# Side-chain swaps in a minibinder against ribonuclease VapC

The target is ribonuclease VapC from Actinomycetota.

Target sequence: MIVVDTGPLVAATISDDADHERCVGEFKRLHDSRRELLVPSFVTAEVCYIISQFGGAAPDAAILRALESDLFTLVKLTKPDLSRVATLVERYADFPLSAVDASVVAVAERLKVNEVFTLDVRHFAAVRFVHVPAFTLLPA

Starting binder sequence: SYYTRAQYEVRADLLRRIAAGGSSTEELLRAAYELLKERFSAYGINVSEDEIRDLAEEEVRRALRAQ

The two are predicted to dock like this:
Amino acid sequence: MIVVDTGPLVAATISDDADHERCVGEFKRLHDSRRELLVPSFVTAEVCYIISQFGGAAPDAAILRALESDLFTLVKLTKPDLSRVATLVERYADFPLSAVDASVVAVAERLKVNEVFTLDVRHFAAVRFVHVPAFTLLPA
Amino acid sequence: SYYTRAQYEVRADLLRRIAAGGSSTEELLRAAYELLKERFSAYGINVSEDEIRDLAEEEVRRALRAQ
Repeated sequence: MIVVDTGPLVAATISDDADHERCVGEFKRLHDSRRELLVPSFVTAEVCYIISQFGGAAPDAAILRALESDLFTLVKLTKPDLSRVATLVERYADFPLSAVDASVVAVAERLKVNEVFTLDVRHFAAVRFVHVPAFTLLPA
Repeated sequence: SYYTRAQYEVRADLLRRIAAGGSSTEELLRAAYELLKERFSAYGINVSEDEIRDLAEEEVRRALRAQ
């Protein structure tokens, strides 16, 4: 299982993104390797927000169709997850750690996932986790 | 992260400005700088003006390269 962050989903959707080919290639590699890709609900919301900044109904619909597909597993946040997110946001207020990034951490902790697909290496390298010393960050 | 959100907000704005035409590189740099400064402030991100300027330069290079 791999938890997917906002950046790779946006990059893979926006063809002009400098990280587009890298993220599309990594999603293909992970899919071909039959890896389960977990998308927390807060990540889904942030992706839709960011894509809307680029305009047009076509990219908005494209990301929703992709998230609807069997490529991804949508993960709802539980009430214990929200409690953990609140604690993380308070602990890392100086970053600041967003609630969306904290939800990636909380879901990974609850499901005992070691791998995070993110472009935000500095933030995830600095956060302390209860289940592992550090995440393995994808792409490598 | 709030950084990722701000960066994509600036990228979308720059691509709109480039598509509309009539913006010089210097005007694009100023627009990117001002928007990053505004977003970092709104999100509570504490960064130096030099760091904002470096990020604005990077975002303008990315936007022009995408053409």

All structures here are modeled, and every effect on binding is a prediction drawn from them rather than a measurement.

## S1K

Modeling of S1K against the target places it far below the starting design. Binder S1 hydrogen-bonds through its backbone to target D101 and D120, adds a side-chain hydrogen bond to D120, and rests against target H123. Lysine might seem a natural partner for these acids, but the variant has no reliable bound arrangement. The site probably favors a small polar group over a long charged one.

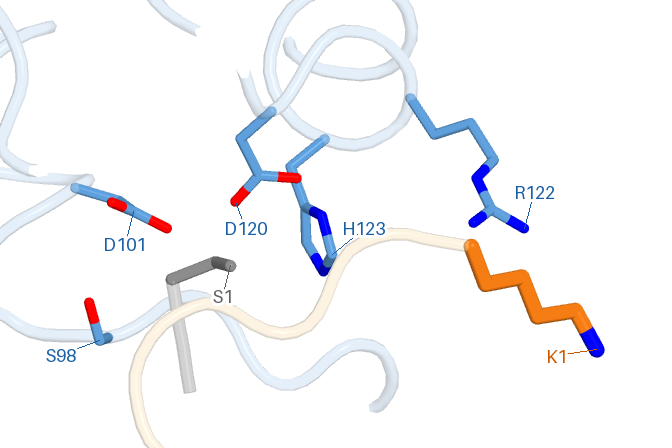
S1K laid onto the earlier design's pose, with the old side chain in gray, the new one in orange, and target residues including D101, D120 and H123 in blue. Throughout, dashed lines are the polar contacts of just the one model drawn; a bond that most other predictions lack is treated as absent in the text.

## Y2R

For the Y2R variant, predicted affinity falls far below that of the starting design. Binder Y2, at the start of helix 1, lies against P96 and S98 in a target loop. With arginine, the binder cannot be placed with confidence. A flexible, charged chain is probably a poor substitute for an aromatic ring against proline.

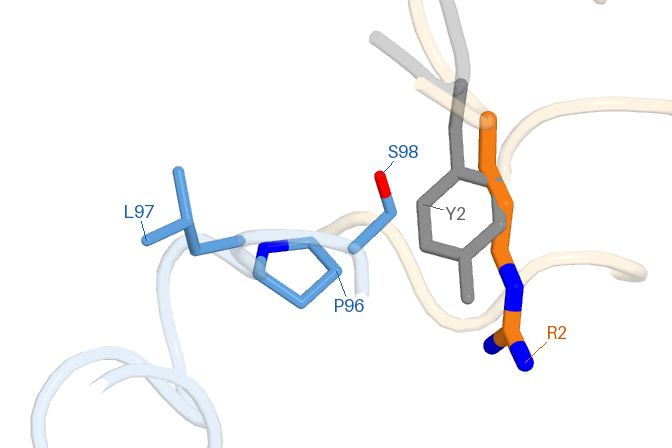
Y2R beside target P96, L97 and S98.

## Y8D

The Y8D variant is predicted to bind far worse than the starting design. Binder Y8 nestles against target V10, I50 and F54, and both touches and hydrogen-bonds to target D17. No dependable complex emerges with aspartate, which likely leaves the hydrophobic patch uncovered while bringing a negative charge near D17.

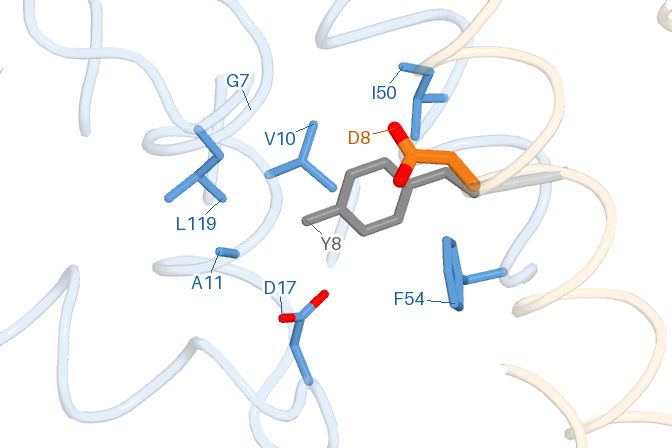
Y8D laid onto the earlier design's pose, near target V10, D17, I50 and F54.

## Y8L

The Y8L swap underperforms the starting design by a wide computed margin. Leucine keeps binder position 8 hydrophobic, yet the modeled binding mode is uncertain. Hydrophobicity alone appears insufficient: leucine has neither the ring's breadth against target V10, I50 and F54 nor a hydroxyl for target D17.

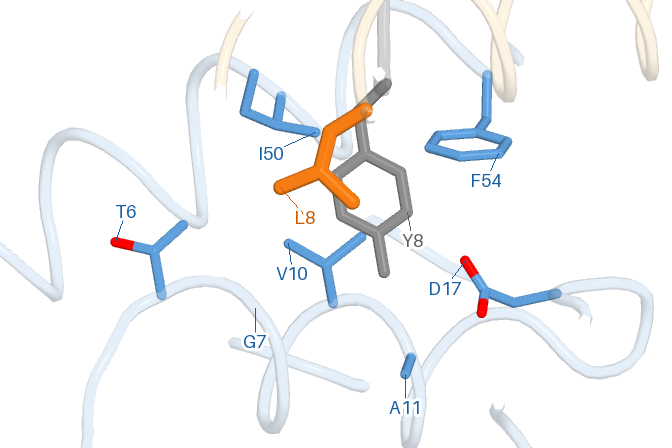
Y8L among target V10, D17, I50 and F54.

## E9W/R11Y

Modeling places E9W/R11Y below the starting design. Binder E9 leans on target Y49 and hydrogen-bonds to it, whereas W9 lies against target Q53. Binder R11 forms a salt bridge with target D17, which Y11 trades for a hydrogen bond to the backbone of target D16 and packing against D17 and F54.

Elsewhere, binder S1 gains a backbone hydrogen bond to target E46, and binder R62 pairs with target D17 and meets A18. The new contacts apparently do not repay the losses, although this variant cannot separate the effects of the two swaps.

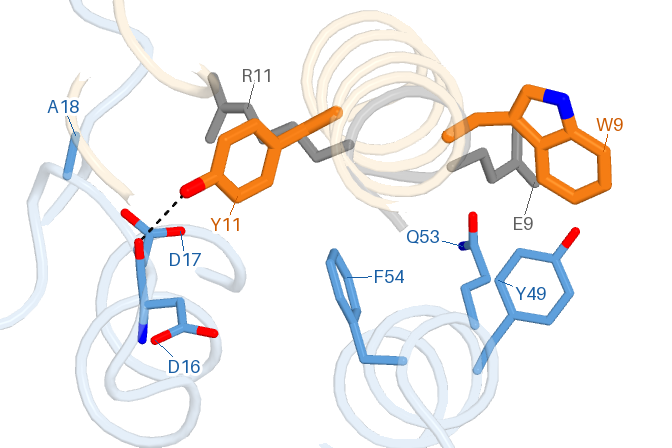
E9W/R11Y with target D16, D17, Y49, Q53 and F54.

## E9F

For the E9F variant, expected affinity falls relative to the starting design. Like tryptophan, binder F9 settles against target Q53 and gives up the hydrogen bond and packing with target Y49. Binder R5 also shifts its packing from Y49 to target E46. Both aromatic replacements suggest that holding Y49 is worth more than laying a ring on Q53.

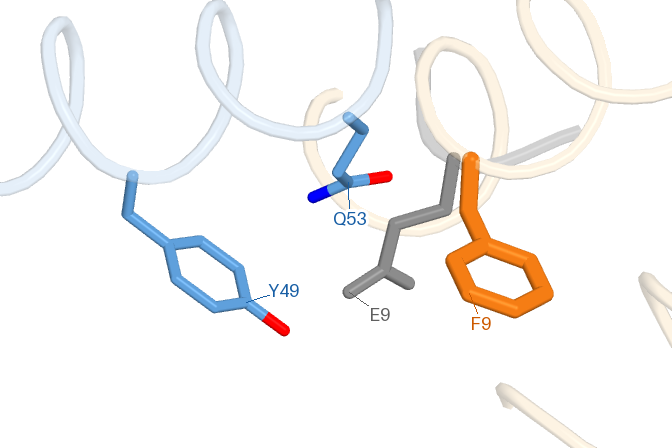
E9F beside target Y49 and Q53.

## R16L

The R16L variant is predicted to bind worse than the starting design. Binder R16 donates a hydrogen bond to the backbone of target Q53, while L16 makes no lasting contact with the target. Leucine is shorter and has no side-chain donor, so the missing bond is the likely cost.

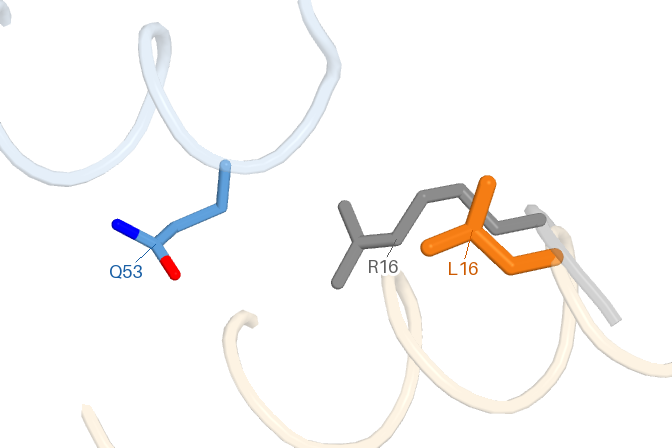
R16L near target Q53.

## Y8R

In the models, Y8R greatly underperforms the starting design and yields no trustworthy complex. Arginine could in principle pair with target D17, the hydrogen-bond partner of binder Y8. However, the tyrosine also covers target V10, I50 and F54, a nonpolar surface that probably accommodates a charge poorly.

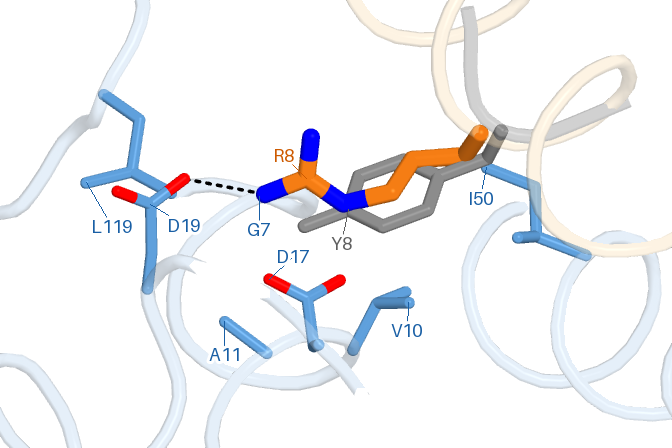
Y8R with target V10, D17 and I50.

## E9D

Modeling of E9D puts it far below the starting design. The charge is unchanged, but the side chain is one methylene shorter, and binder D9 hydrogen-bonds to target Q53 instead of engaging Y49. Binder R5 also loses its packing against Y49, and binder R16 its bond to the Q53 backbone. Glutamate's reach seems to help organize this group of contacts.

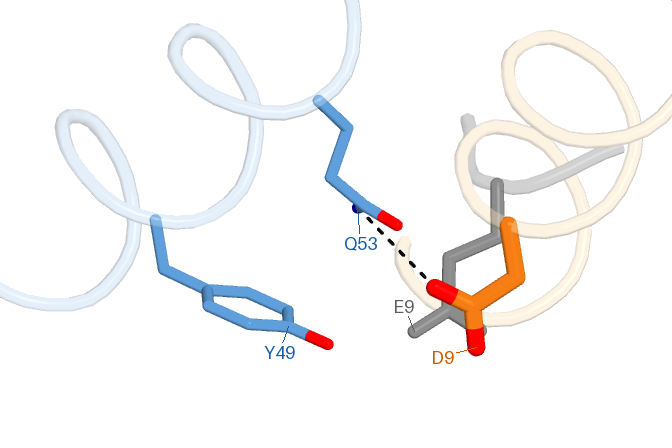
E9D beside target Y49 and Q53.

## Y2F

With Y2F, predicted affinity drops below that of the starting design. Binder F2 lies against target P96 and S98 just as tyrosine does, so the contacts do not explain the decline. The only chemical difference is the missing hydroxyl.

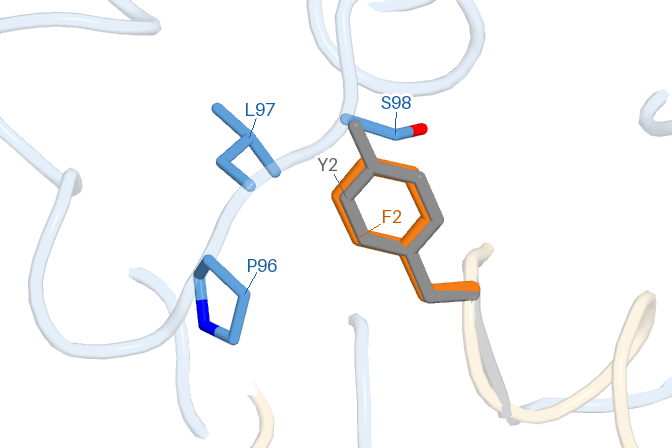
Y2F next to target P96, L97 and S98.

## A12S

The A12S variant is expected to bind worse than the starting design. Binder S12 keeps alanine's contacts with target Q53 and F54, but binder E9 no longer packs against target Y49. A hydroxyl may be unwelcome beside the F54 ring, or its extra bulk may nudge the helix.

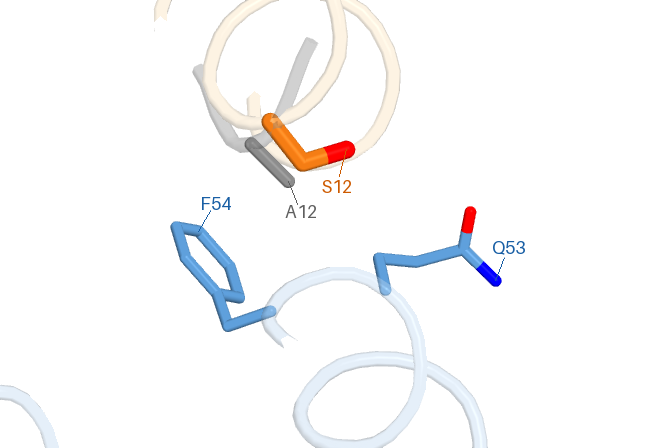
A12S with target Q53 and F54.

## S23T/R62Q

The S23T/R62Q pair outperforms the starting design in predicted binding. Binder position 23 lies in a loop and has no persistent target contact as either serine or threonine. In binder helix 3, R62 only grazes target A18, whereas Q62 packs against it. The shorter, neutral side chain may fit that target loop better, but neither swap is tested alone. Both are carried forward in the best design so far.

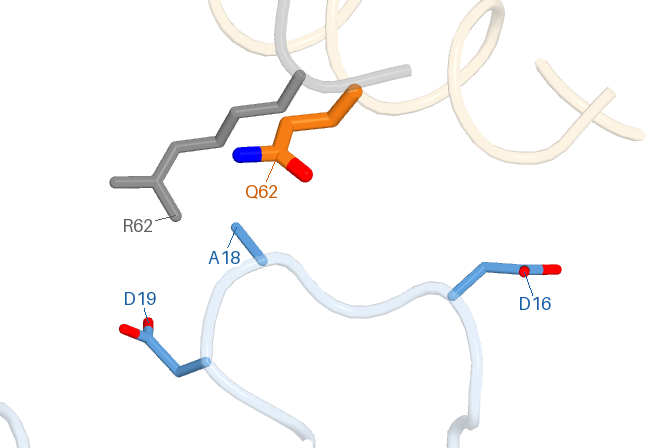
R62Q near target D16, A18 and D19.

## I52L

Modeling places I52L above the best design so far. Binder position 52, in helix 3, makes no sustained contact with the target before or after the swap, so direct contacts offer no explanation. Leucine generally favors helices more than isoleucine does and may support the binder's own fold. I52L is kept alongside S23T/R62Q.

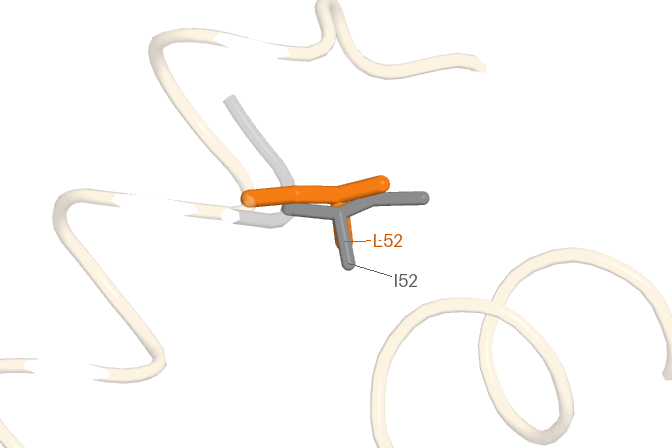
I52L, with no target residue close enough to be drawn.

## R11A/Q62M

For the R11A/Q62M variant, computed affinity falls far below that of the best design so far. In that design, binder R11 forms a salt bridge with target D17 and leans on F54, while binder Q62 touches target A18 and now hydrogen-bonds to its backbone. Alanine and methionine cannot reproduce these polar links, and the variant has no convincing placement on the target. Either swap, or both, could be responsible.

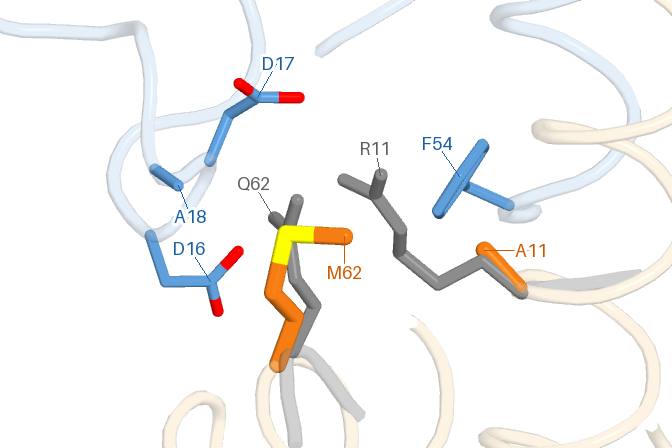
R11A/Q62M laid onto the earlier design's pose, with target D16, D17, A18 and F54.

## Y43W

The Y43W variant is predicted to bind far worse than the best design so far. At this position in binder helix 2, either ring merely brushes target P96. The contacts change elsewhere: binder I45 closes on P96, binder R5 moves its packing from target Y49 to E46, and binder E9 loses both its hydrogen bond and its packing with Y49. The larger ring may alter how helix 1 sits on the target.

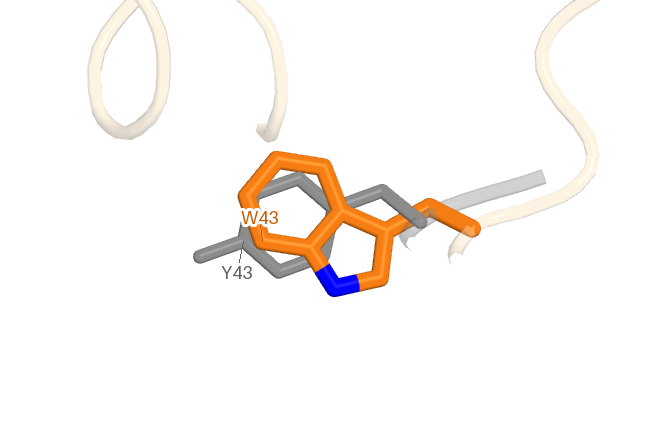
Y43W, with no target residue near enough to be shown.

## Y8L with S23T/I52L/R62Q

Made in this background, Y8L heavily underperforms the best design so far in the models. Binder Y8 here contacts target V10, I14, D17, I50 and F54, but L8 keeps only V10 and I50 and lacks the hydrogen bond to D17. Binder E9 also loses its packing against target Y49, and binder Q62 its bond to the backbone of target A18.

New contacts form between binder T4 and target D120, binder R11 and target D19, and binder L15 and target D16. They apparently cannot compensate for an underfilled patch at position 8.

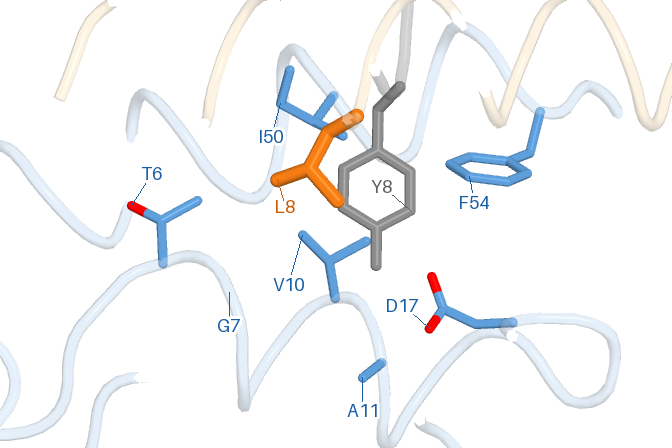
Y8L with target V10, D17, I50 and F54.

## I45V

Modeling of I45V places it above the best design so far. Binder I45, a loop residue, packs against target P96 in the starting design but only skims it by this stage. V45 restores the contact despite being smaller, perhaps because it lets the loop settle closer to the proline ring. The swap is carried forward.

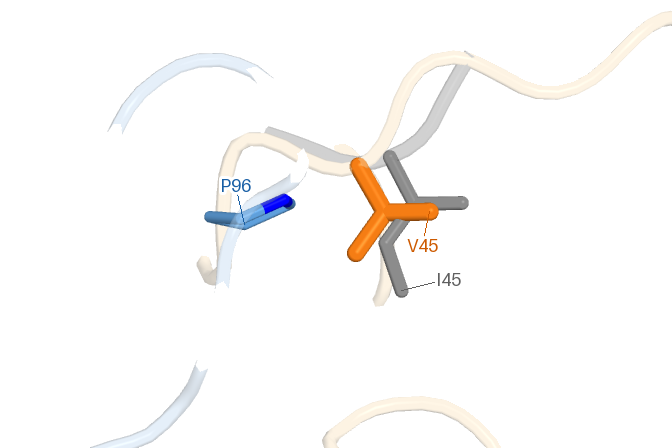
I45V beside target P96.

## R5N

With R5N, predicted affinity falls steeply relative to the best design so far. Binder R5 forms a salt bridge with target E46 and lies against target Y49, while N5 offers only a hydrogen bond to E46. Binder E9 also lets go of Y49, and binder Y8 loses its packing against target D17. Arginine's combination of charge and length probably supports these neighboring contacts as well as its own.

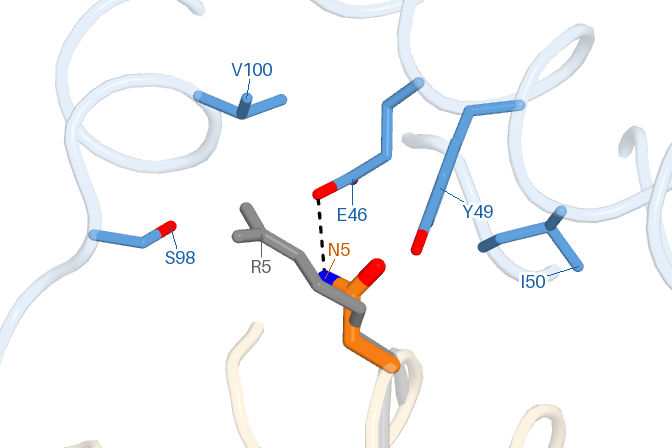
R5N among target E46, Y49 and I50.

## A66I

The A66I variant is expected to bind worse than the best design so far. Near the end of binder helix 3, both alanine and isoleucine rest against target D16, but the swap costs binder Q62 its packing against target A18. The branched side chain may hold the helix away from this target loop.

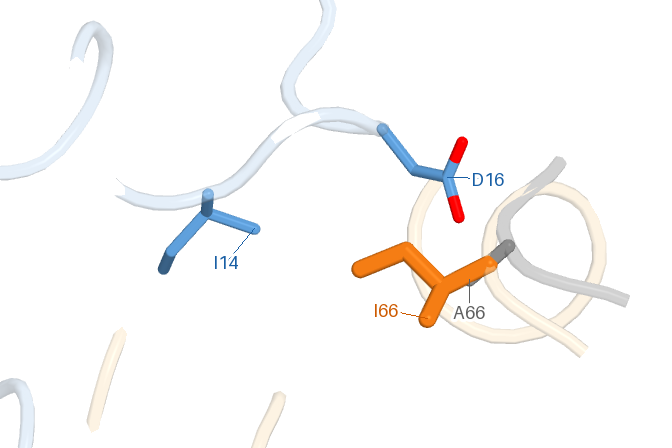
A66I near target I14 and D16.

## S23T/I45V/I52L/R62Q

The best design overall carries S23T/I45V/I52L/R62Q. It is predicted to bind far better than the starting design, and its interface is modeled with confidence.

Final binder sequence: SYYTRAQYEVRADLLRRIAAGGTSTEELLRAAYELLKERFSAYGVNVSEDELRDLAEEEVRQALRAQ

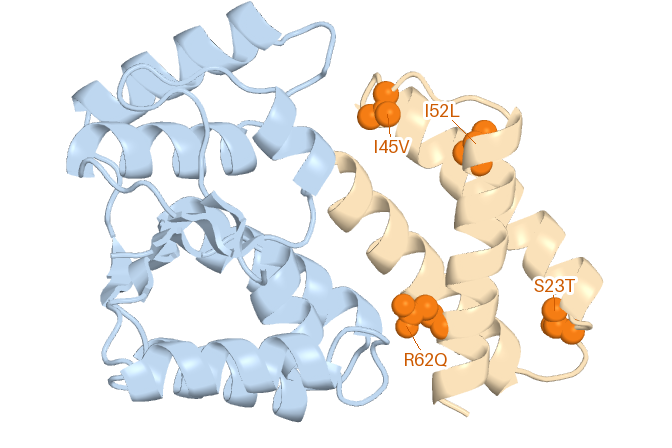
The whole final complex, with the target in pale blue, the binder in pale orange, and the side chains that differ from the start as orange spheres.

## What VapC wants from a binder

The predictions favor an interface carried by the binder's N-terminus and first helix. Position 8 is best served by tyrosine, whose ring covers the target's hydrophobic patch at V10, I14, I50 and F54 while its hydroxyl reaches D17. A small polar S1 suits target D101 and D120, Y2 suits target P96 and S98, and a small nonpolar A12 fits against target Q53 and F54.

Around these, the models favor long charged side chains: binder R5 for target E46 and Y49, binder E9 for target Y49, and binder R16 for the backbone of target Q53. Binder R11 pairs with target D17 and seems worth keeping, although it is never changed alone.

The predicted gains come from modest swaps outside helix 1: valine at binder position 45 against target P96, leucine at 52, and threonine at 23 together with glutamine at 62 beside target A18. The predictions disfavor a charged or smaller residue at binder position 8, a long positive side chain at 1 or 2, removal of the hydroxyl at 2, shorter side chains at 5, 9 or 16, an aromatic ring at 9, and extra bulk at 12, 43 or 66.